Our target is a helix-turn-helix domain-containing protein from Oscillospiraceae: MNVNMLKGKIKENDMTQEDVANKIGLSLSRFNAKLNETGGAEFSLGEVRSMKKLFKLQPEQVDQIFFT

And here is the nanobody we start from, numbered sequentially along its chain: QVQLQESGGGTVQPGGSLKLSCSAAPEPGLTIKMMGWFRQAPGQEREFVAGIIPELDVQYYADSVKGRFTISRDNAMNAVYLQMNSVKAEDTAVYYCAADTTVIRIRSPESYDYWGQGTQVTVSS

Structure prediction before any mutation:
């Protein structure tokens, strides 16, 4: 996962990490664990789908952020 | 394991159209997360043509086929399709369906554990 690109998208949309966590159904601590890949934590495809909708990501951005 | 079978290959004239199908039969407990089409011409390496992540509703295409080919999936029939329009001589190849239970590097053949036997597409005048 490209963490810096994801953080950039959050900032571009004038959101905090907590705002995004709430929108996609996560606590902030759970979101941060997945963002930092703590203990191998990863976003689910459902959570990726929610972020794709929230940030209006194009297919190439989905690949570049989440599946590199 | 996942069983993949391609169909719909054949001979088509330049500028014509052809539709390839791939049926998938995963064993119980396996969920296909990404599928793709690859092709290999004689003396060439296997190259990416198109890929799909159905849960995300995203599709990817090689630059050489953008605007001409369309990948789609029929969830009710557990199948993936490649609609090939405006075909060219350079599209002649064996076309392979591929699938994986993870999503990573969708354009790379190394990311796919499951492959069909291939179907020949020949573009000739």
């Amino acid at each position: 996962m490209n963490v810096n690109m994801l953080k950039g998208k959050i900032k571009e949309n004038d959101m905090t990490q907590e705002d995004v966590a709430n929108k996609i159904g996560l606590s902030l601590s759970r979101f941060n664990a997945k963002l930092n890949e703590t203990g191998g934590a990863e976003f689910s495809l459902g959570e990726v789908r929610s972020m794709k909708k929230l940030f209006k990501l194009q297919p190439e951005q989905v690949d570049q952020i989440f599946f590199t | 394991q996942v069983q993949l079978q391609e169909s719909g290959g054949g001979t088509v004239q330049p500028g014509g159209s052809l539709k390839l199908s791939c049926s998938a039969a995963p064993e119980p407990g396996l969920t296909i997360k990404m599928m793709g089409w690859f092709r290999q011409a004689p003396g060439q390496e296997r190259e990416f043509v198109a890929g799909i992540i159905p849960e995300l509703d995203v599709q990817y295409y090689a630059d050489s086929v953008k605007g001409r080919f369309t990948i789609s999936r029929d969830n009710a029939m557990n199948a993936v399709y490649l609609q090939m329009n405006s075909v060219k001589a350079e599209d002649t190849a064996v076309y392979y369906c591929a699938a994986d239970t993870t999503v990573i590097r969708i354009r790379s053949p190394e990311s796919y554990d499951y492959w069909g036997q291939g179907t020949q597409v020949t573009v000739s005048s």

Let's look at the site. The target presents a greasy patch of Leu45, Val48 and Phe67, bordered by Arg49 and Lys52, with Pro59 and the acidic Glu60 and Asp63 nearby. The nanobody approaches it mainly through CDR2 and CDR3. All the structures and outcomes here come from computation, not from experiment. We compare each design with the best so far, which we call the template.

## Design 1

We begin in CDR2 with Y60R, which is predicted to be severely damaging. The binder's Tyr60 lies against the target's Pro59, Glu60 and Asp63 and hydrogen-bonds to the proline's backbone. Arginine might seem a natural partner for those acids, but the complex can no longer be modelled reliably. The ring and its hydroxyl probably matter more than charge.

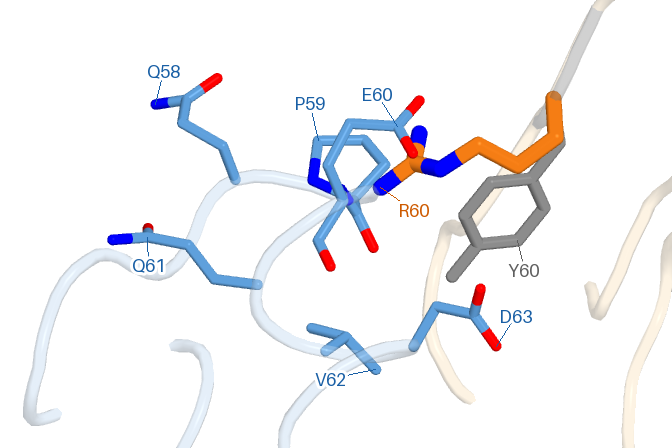
Y60R laid onto the template's pose near target Pro59, Glu60 and Asp63, with the old side chain gray, the new one orange and target residues blue. Here and below, any dashes link polar atoms that lie close in one sampled model; some don't hold up in repeat predictions, and the text doesn't count them.

## Design 2

E55A, also in CDR2, is predicted to be tolerated, with no real change. Alanine gives up the glutamate's salt bridge to target Arg49 but keeps the backbone hydrogen bond to it and the contact with target Leu45. Apparently the bridge adds little, and we keep the template.

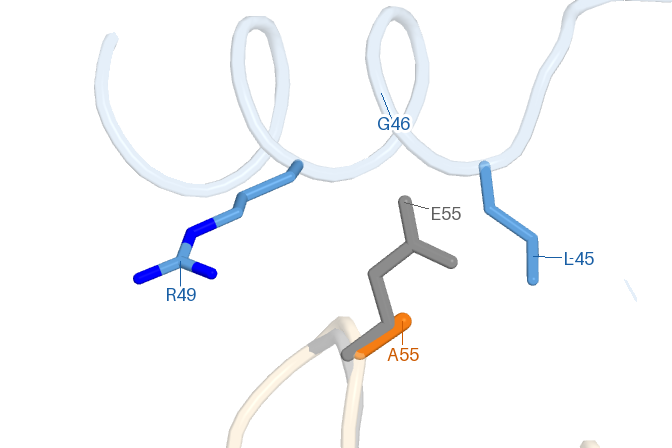
E55A beside target Leu45 and Arg49.

## Design 3

With Q59I, the modelled interaction gets weaker. The binder's Gln59, in CDR2, only brushes the target's Pro59, yet the isoleucine version finds no dependable placement. So faint a contact doesn't explain the loss.

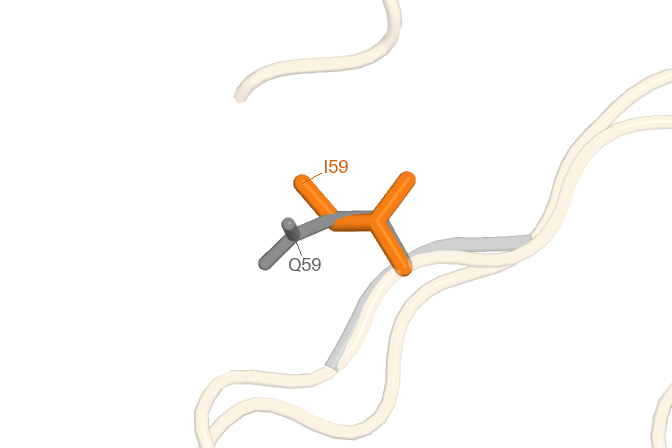
Q59I, with no target residue close enough to be drawn.

## Design 4

Y60H scores far below the template. Histidine keeps an aromatic ring, but the binding arrangement becomes uncertain. It is shorter and more polar than tyrosine, so it presumably cannot both cover target Pro59 and reach its backbone.

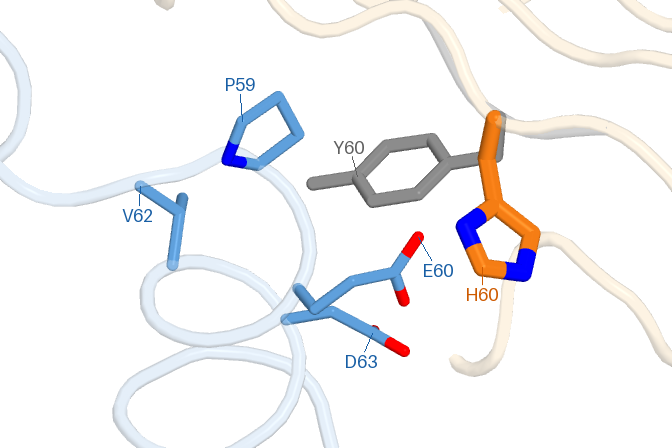
Y60H laid onto the template's pose near target Pro59, Glu60 and Asp63.

## Design 5

Over in CDR3, R107H is computed to be neutral. The arginine's salt bridge to target Glu60 disappears, and histidine merely grazes target Asp63. This ion pair also seems dispensable, perhaps because water competes well for charged groups. The template stands.

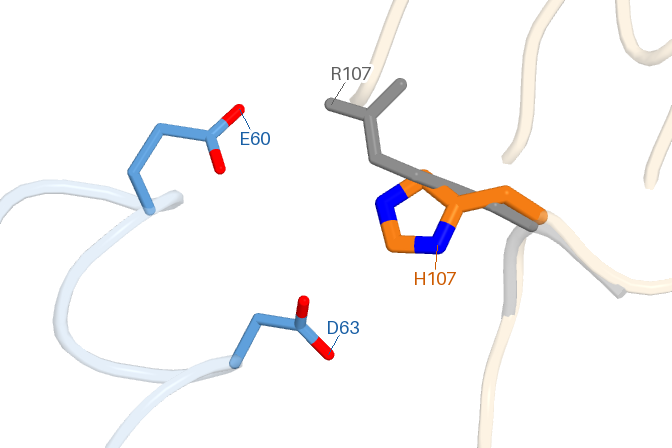
R107H with target Glu60 and Asp63.

## Design 6

E55I is predicted to be advantageous, and becomes our template. Isoleucine stays against target Leu45 while losing both the salt bridge and the backbone hydrogen bond to target Arg49. The binder's Leu56 also slips off Leu45. Since alanine made no difference, the gain probably comes from how isoleucine's branched, nonpolar side chain fits the target leucine.

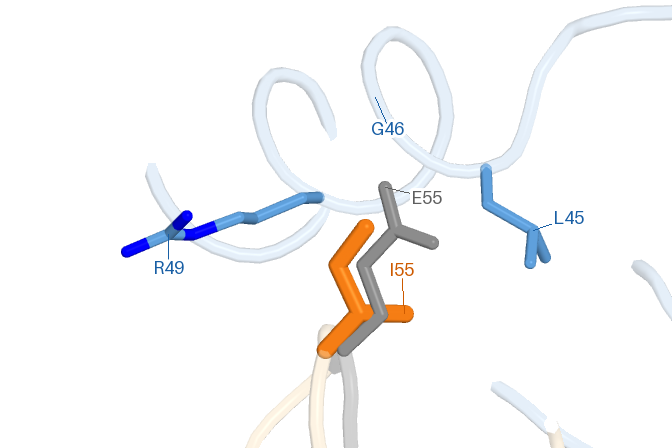
E55I beside target Leu45 and Arg49.

## Design 7

V103S, in CDR3, gives a poorer predicted binder. Valine sits against target Leu45 and Phe67, whereas serine makes no lasting contact. The binder's Ile104 takes up both partners, but its Arg105 loses a backbone hydrogen bond to Phe67. A small polar group seems a poor match for this greasy surface.

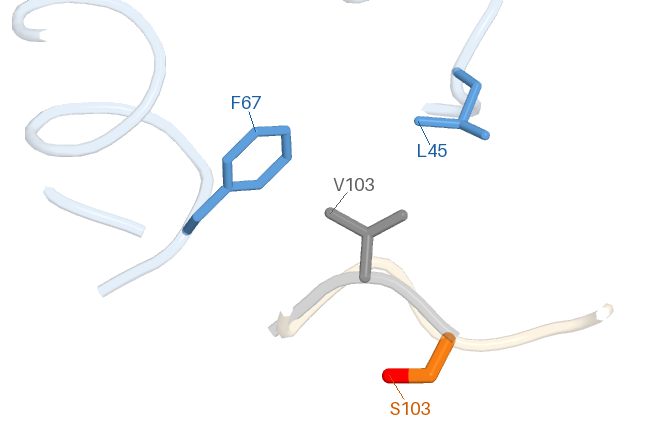
V103S near target Leu45 and Phe67.

## Design 8

Now we combine G29S in CDR1 with V103L and I104G in CDR3, and the set is computed to be highly unfavorable. In the template, Gly29 has no regular partner, Val103 meets target Leu45 and Phe67, and Ile104 skims that phenylalanine. No trustworthy complex emerges. Reshaping CDR3 may spoil the fit, but we can't single out one substitution.

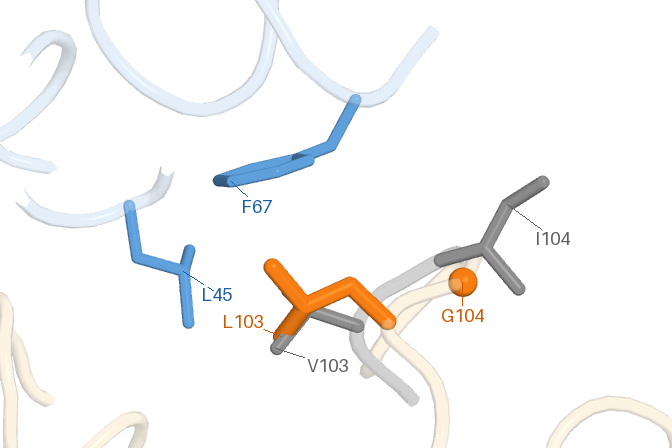
V103L and I104G near target Leu45 and Phe67.

## Design 9

With K33N in CDR1, the modelled interaction gets stronger, so we carry it forward. Lysine and asparagine both rest against target Leu45, and the contacts don't explain the gain. Possibly a shorter, uncharged residue sits more comfortably beside the nonpolar patch.

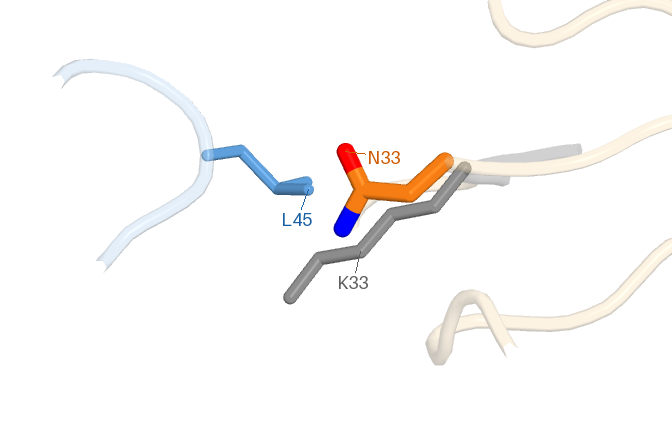
K33N next to target Leu45.

## Design 10

I55Y, Q59H and Y60H together score far below the template. The binder shifts: its Tyr55 keeps the contact with target Leu45 and hydrogen-bonds to target Arg49, while its His59 grazes target Asp63. Binder His60 leaves the target's Pro59 to hydrogen-bond with Asp63 and touch Thr68.

Meanwhile, binder Val58 abandons target Lys52 and Pro59 for Val62 and Asp63, and binder Arg105 loses its backbone bond to target Phe67. The new contacts apparently don't repay the old, and remember that Y60H was costly by itself.

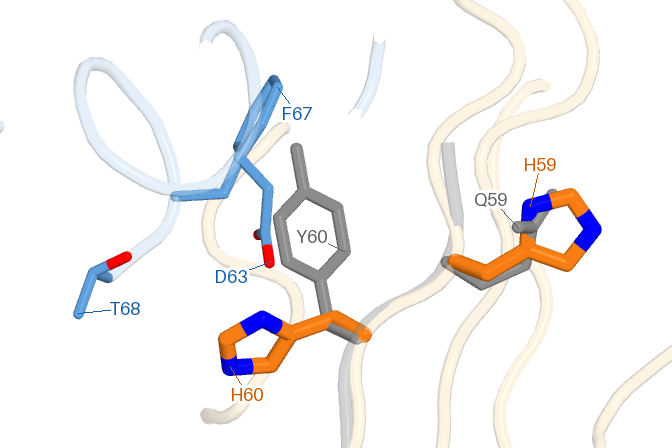
Y60H and Q59H near target Asp63, Phe67 and Thr68, with the old binder laid onto the new pose.

## Design 11

The combination of L56W, Y60K and V103L is predicted to be very damaging. The binder's Leu56, in CDR2, normally nestles among target Val48, Arg49 and Phe67, and the variant has no reliable position on the target. Tryptophan may be too bulky, though replacing the binder's Tyr60 or Val103 could also be responsible.

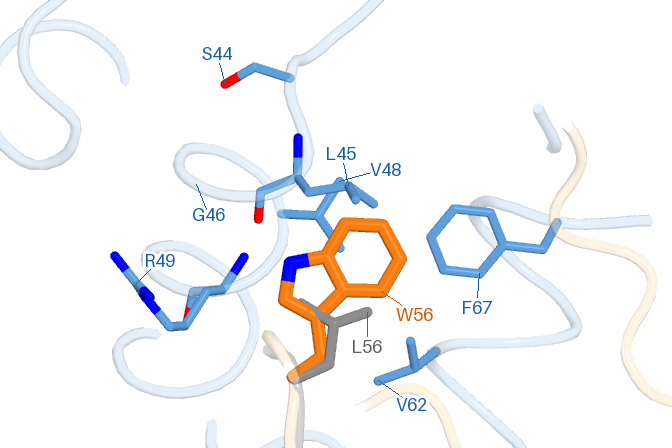
L56W laid onto the template's pose among target Leu45, Val48, Arg49 and Phe67.

## Design 12

I55L, Q59P and I104G make a much poorer predicted binder. The original residues touch target Leu45, lightly meet target Pro59, and skim target Phe67 and Thr68, respectively. Afterwards, the docking is uncertain. Proline restricts a backbone and glycine loosens it, so we can't judge the milder leucine substitution from this result.

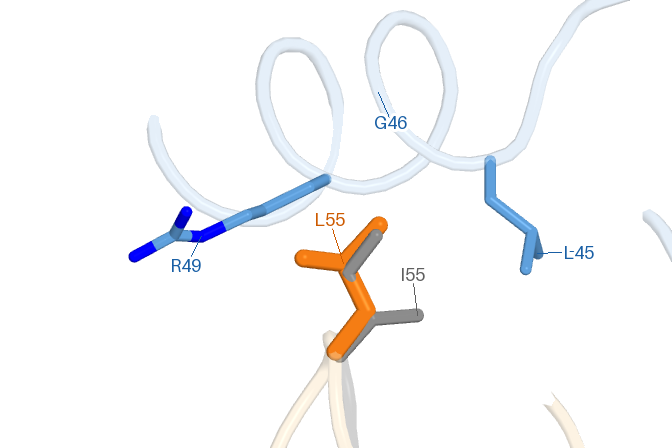
I55L beside target Leu45 and Arg49.

## Design 13

T102R, in CDR3, scores level with the template. Neither threonine nor arginine engages the target consistently, which may be why this position tolerates such a different side chain. We leave the template alone.

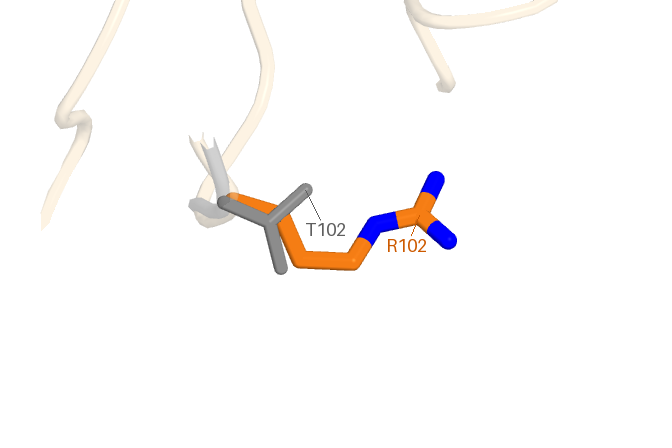
T102R, with no target residue close enough to be drawn.

## Design 14

Under I55D, the modelled interaction gets much weaker. Aspartate still touches target Leu45, the backbone hydrogen bond to target Arg49 returns, and binder Leu56 regains Leu45. The likely cost is trading nonpolar surface for a carboxylate beside the target leucine, with no salt bridge in return.

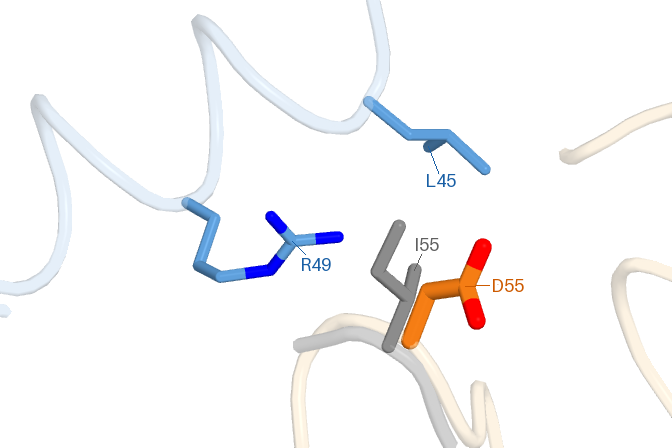
I55D beside target Leu45 and Arg49.

## Design 15

I32V, in CDR1, is predicted to be tolerated without benefit, so the template stays. Neither residue holds a contact with the target, and trimming one carbon here seems to go unnoticed.

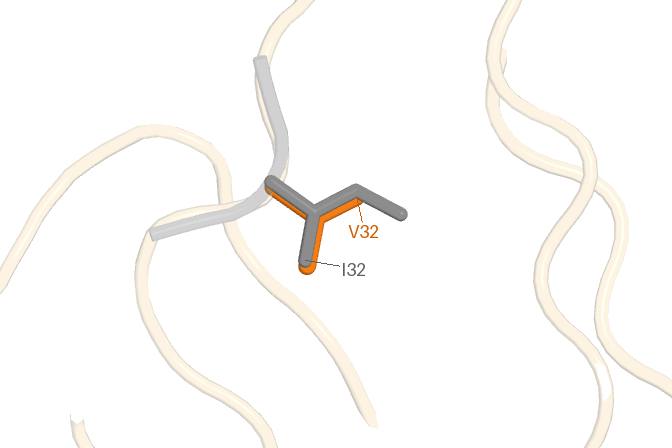
I32V, with no target residue close enough to be drawn.

## Design 16

R105K is computed to be unfavorable. Lysine preserves the positive charge and the backbone-to-backbone hydrogen bond from CDR3 to target Phe67, but loses arginine's contact with target Thr68. That suggests arginine's longer reach and flat end are useful here.

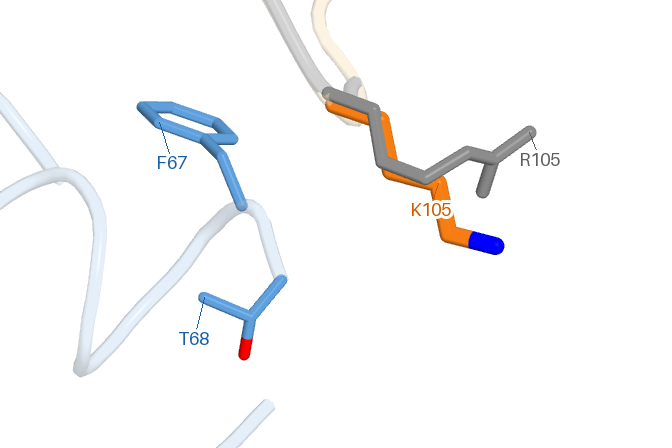
R105K with target Phe67 and Thr68.

## Design 17

I55H scores far below the template. Histidine touches target Arg49 as well as Leu45, and binder Leu56 reaches Leu45 again. More contact need not help: a flat, polar ring probably suits the target leucine less well than isoleucine does.

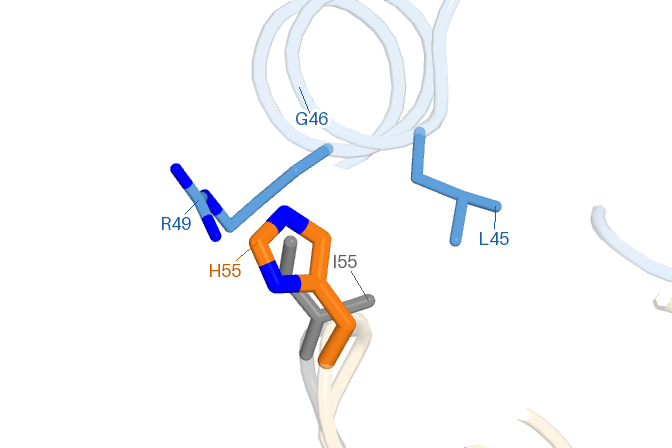
I55H beside target Leu45 and Arg49.

## Design 18

D100S, T102R and D113S, all in CDR3, give a better predicted binder, which becomes the template. Positions 100 and 113 stay clear of the target before and after. Binder Arg102 just reaches target Glu42, and binder Ile104 settles against target Phe67.

T102R alone was neutral, so the gain seems to need one or both serines, possibly together with the arginine. Removing acids could reshape the loop or ease repulsion from the target's acidic residues.

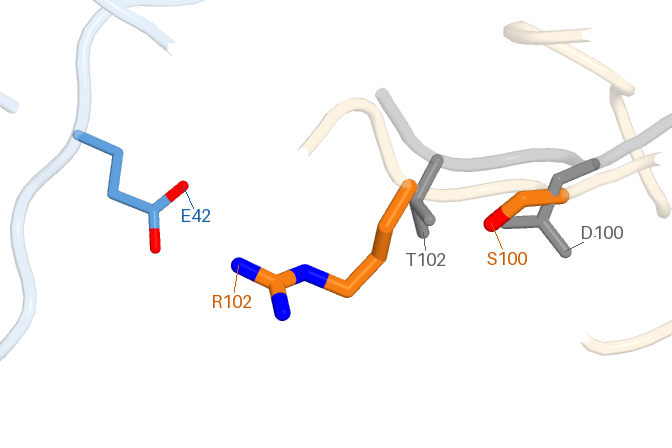
T102R and D100S, with target Glu42.

## Design 19

L56R, Q59Y and R105Y are predicted to be severely damaging together. In the template, binder Leu56 meets target Leu45, Val48, Arg49 and Phe67, binder Gln59 grazes target Pro59, and binder Arg105 holds target Phe67 and Thr68. The variant cannot be placed with confidence. A positive charge in the greasy patch, beside Arg49, is a plausible problem, but it isn't tested alone.

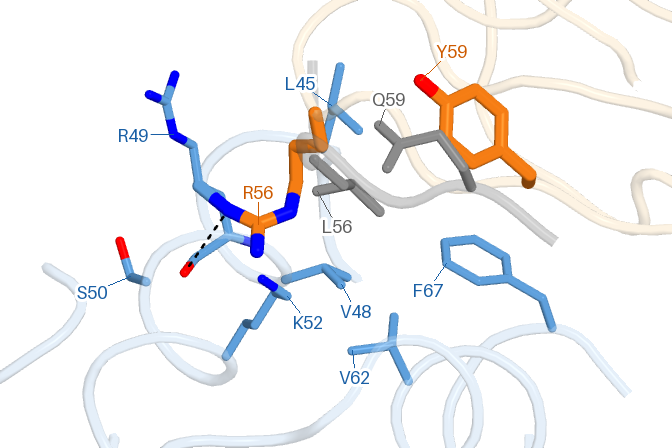
L56R and Q59Y near target Leu45, Val48, Arg49, Lys52 and Phe67.

## What the target wants

Our best is design 18, which carries K33N, E55I, D100S, T102R and D113S. It scores far above the start, and its interface is predicted with confidence: QVQLQESGGGTVQPGGSLKLSCSAAPEPGLTINMMGWFRQAPGQEREFVAGIIPILDVQYYADSVKGRFTISRDNAMNAVYLQMNSVKAEDTAVYYCAASTRVIRIRSPESYSYWGQGTQVTVSS

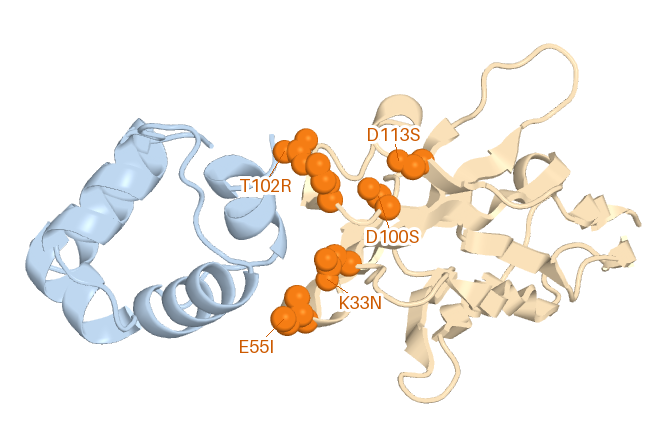
The whole final complex, with the target pale blue, the binder pale orange and the side chains that differ from the start as orange spheres.

So what should we take away? The predictions favor covering the target's Leu45 and Phe67 with aliphatic side chains. The binder's Ile55 meets the leucine, its Ile53 and Ile104 meet the phenylalanine, and its Leu56 and Val103 span both. At binder position 33, also beside Leu45, asparagine is preferred to lysine.

Around that core, the predictions favor the binder's Tyr60 for its ring and its hydrogen bond to target Pro59, with binder Val58 against target Lys52 and Pro59. They also favor arginine at binder position 105, bonded to the backbone of target Phe67 and reaching Thr68. A less acidic CDR3 does well, though only as a combined change, and both starting salt bridges appear expendable.

Within the binder, the predictions argue against arginine or histidine at 60, aspartate or histidine at 55, serine at 103, lysine at 105 and isoleucine at 59. Above all, they favor a close nonpolar fit, with the backbone hydrogen bonds to target Pro59 and Phe67 kept intact.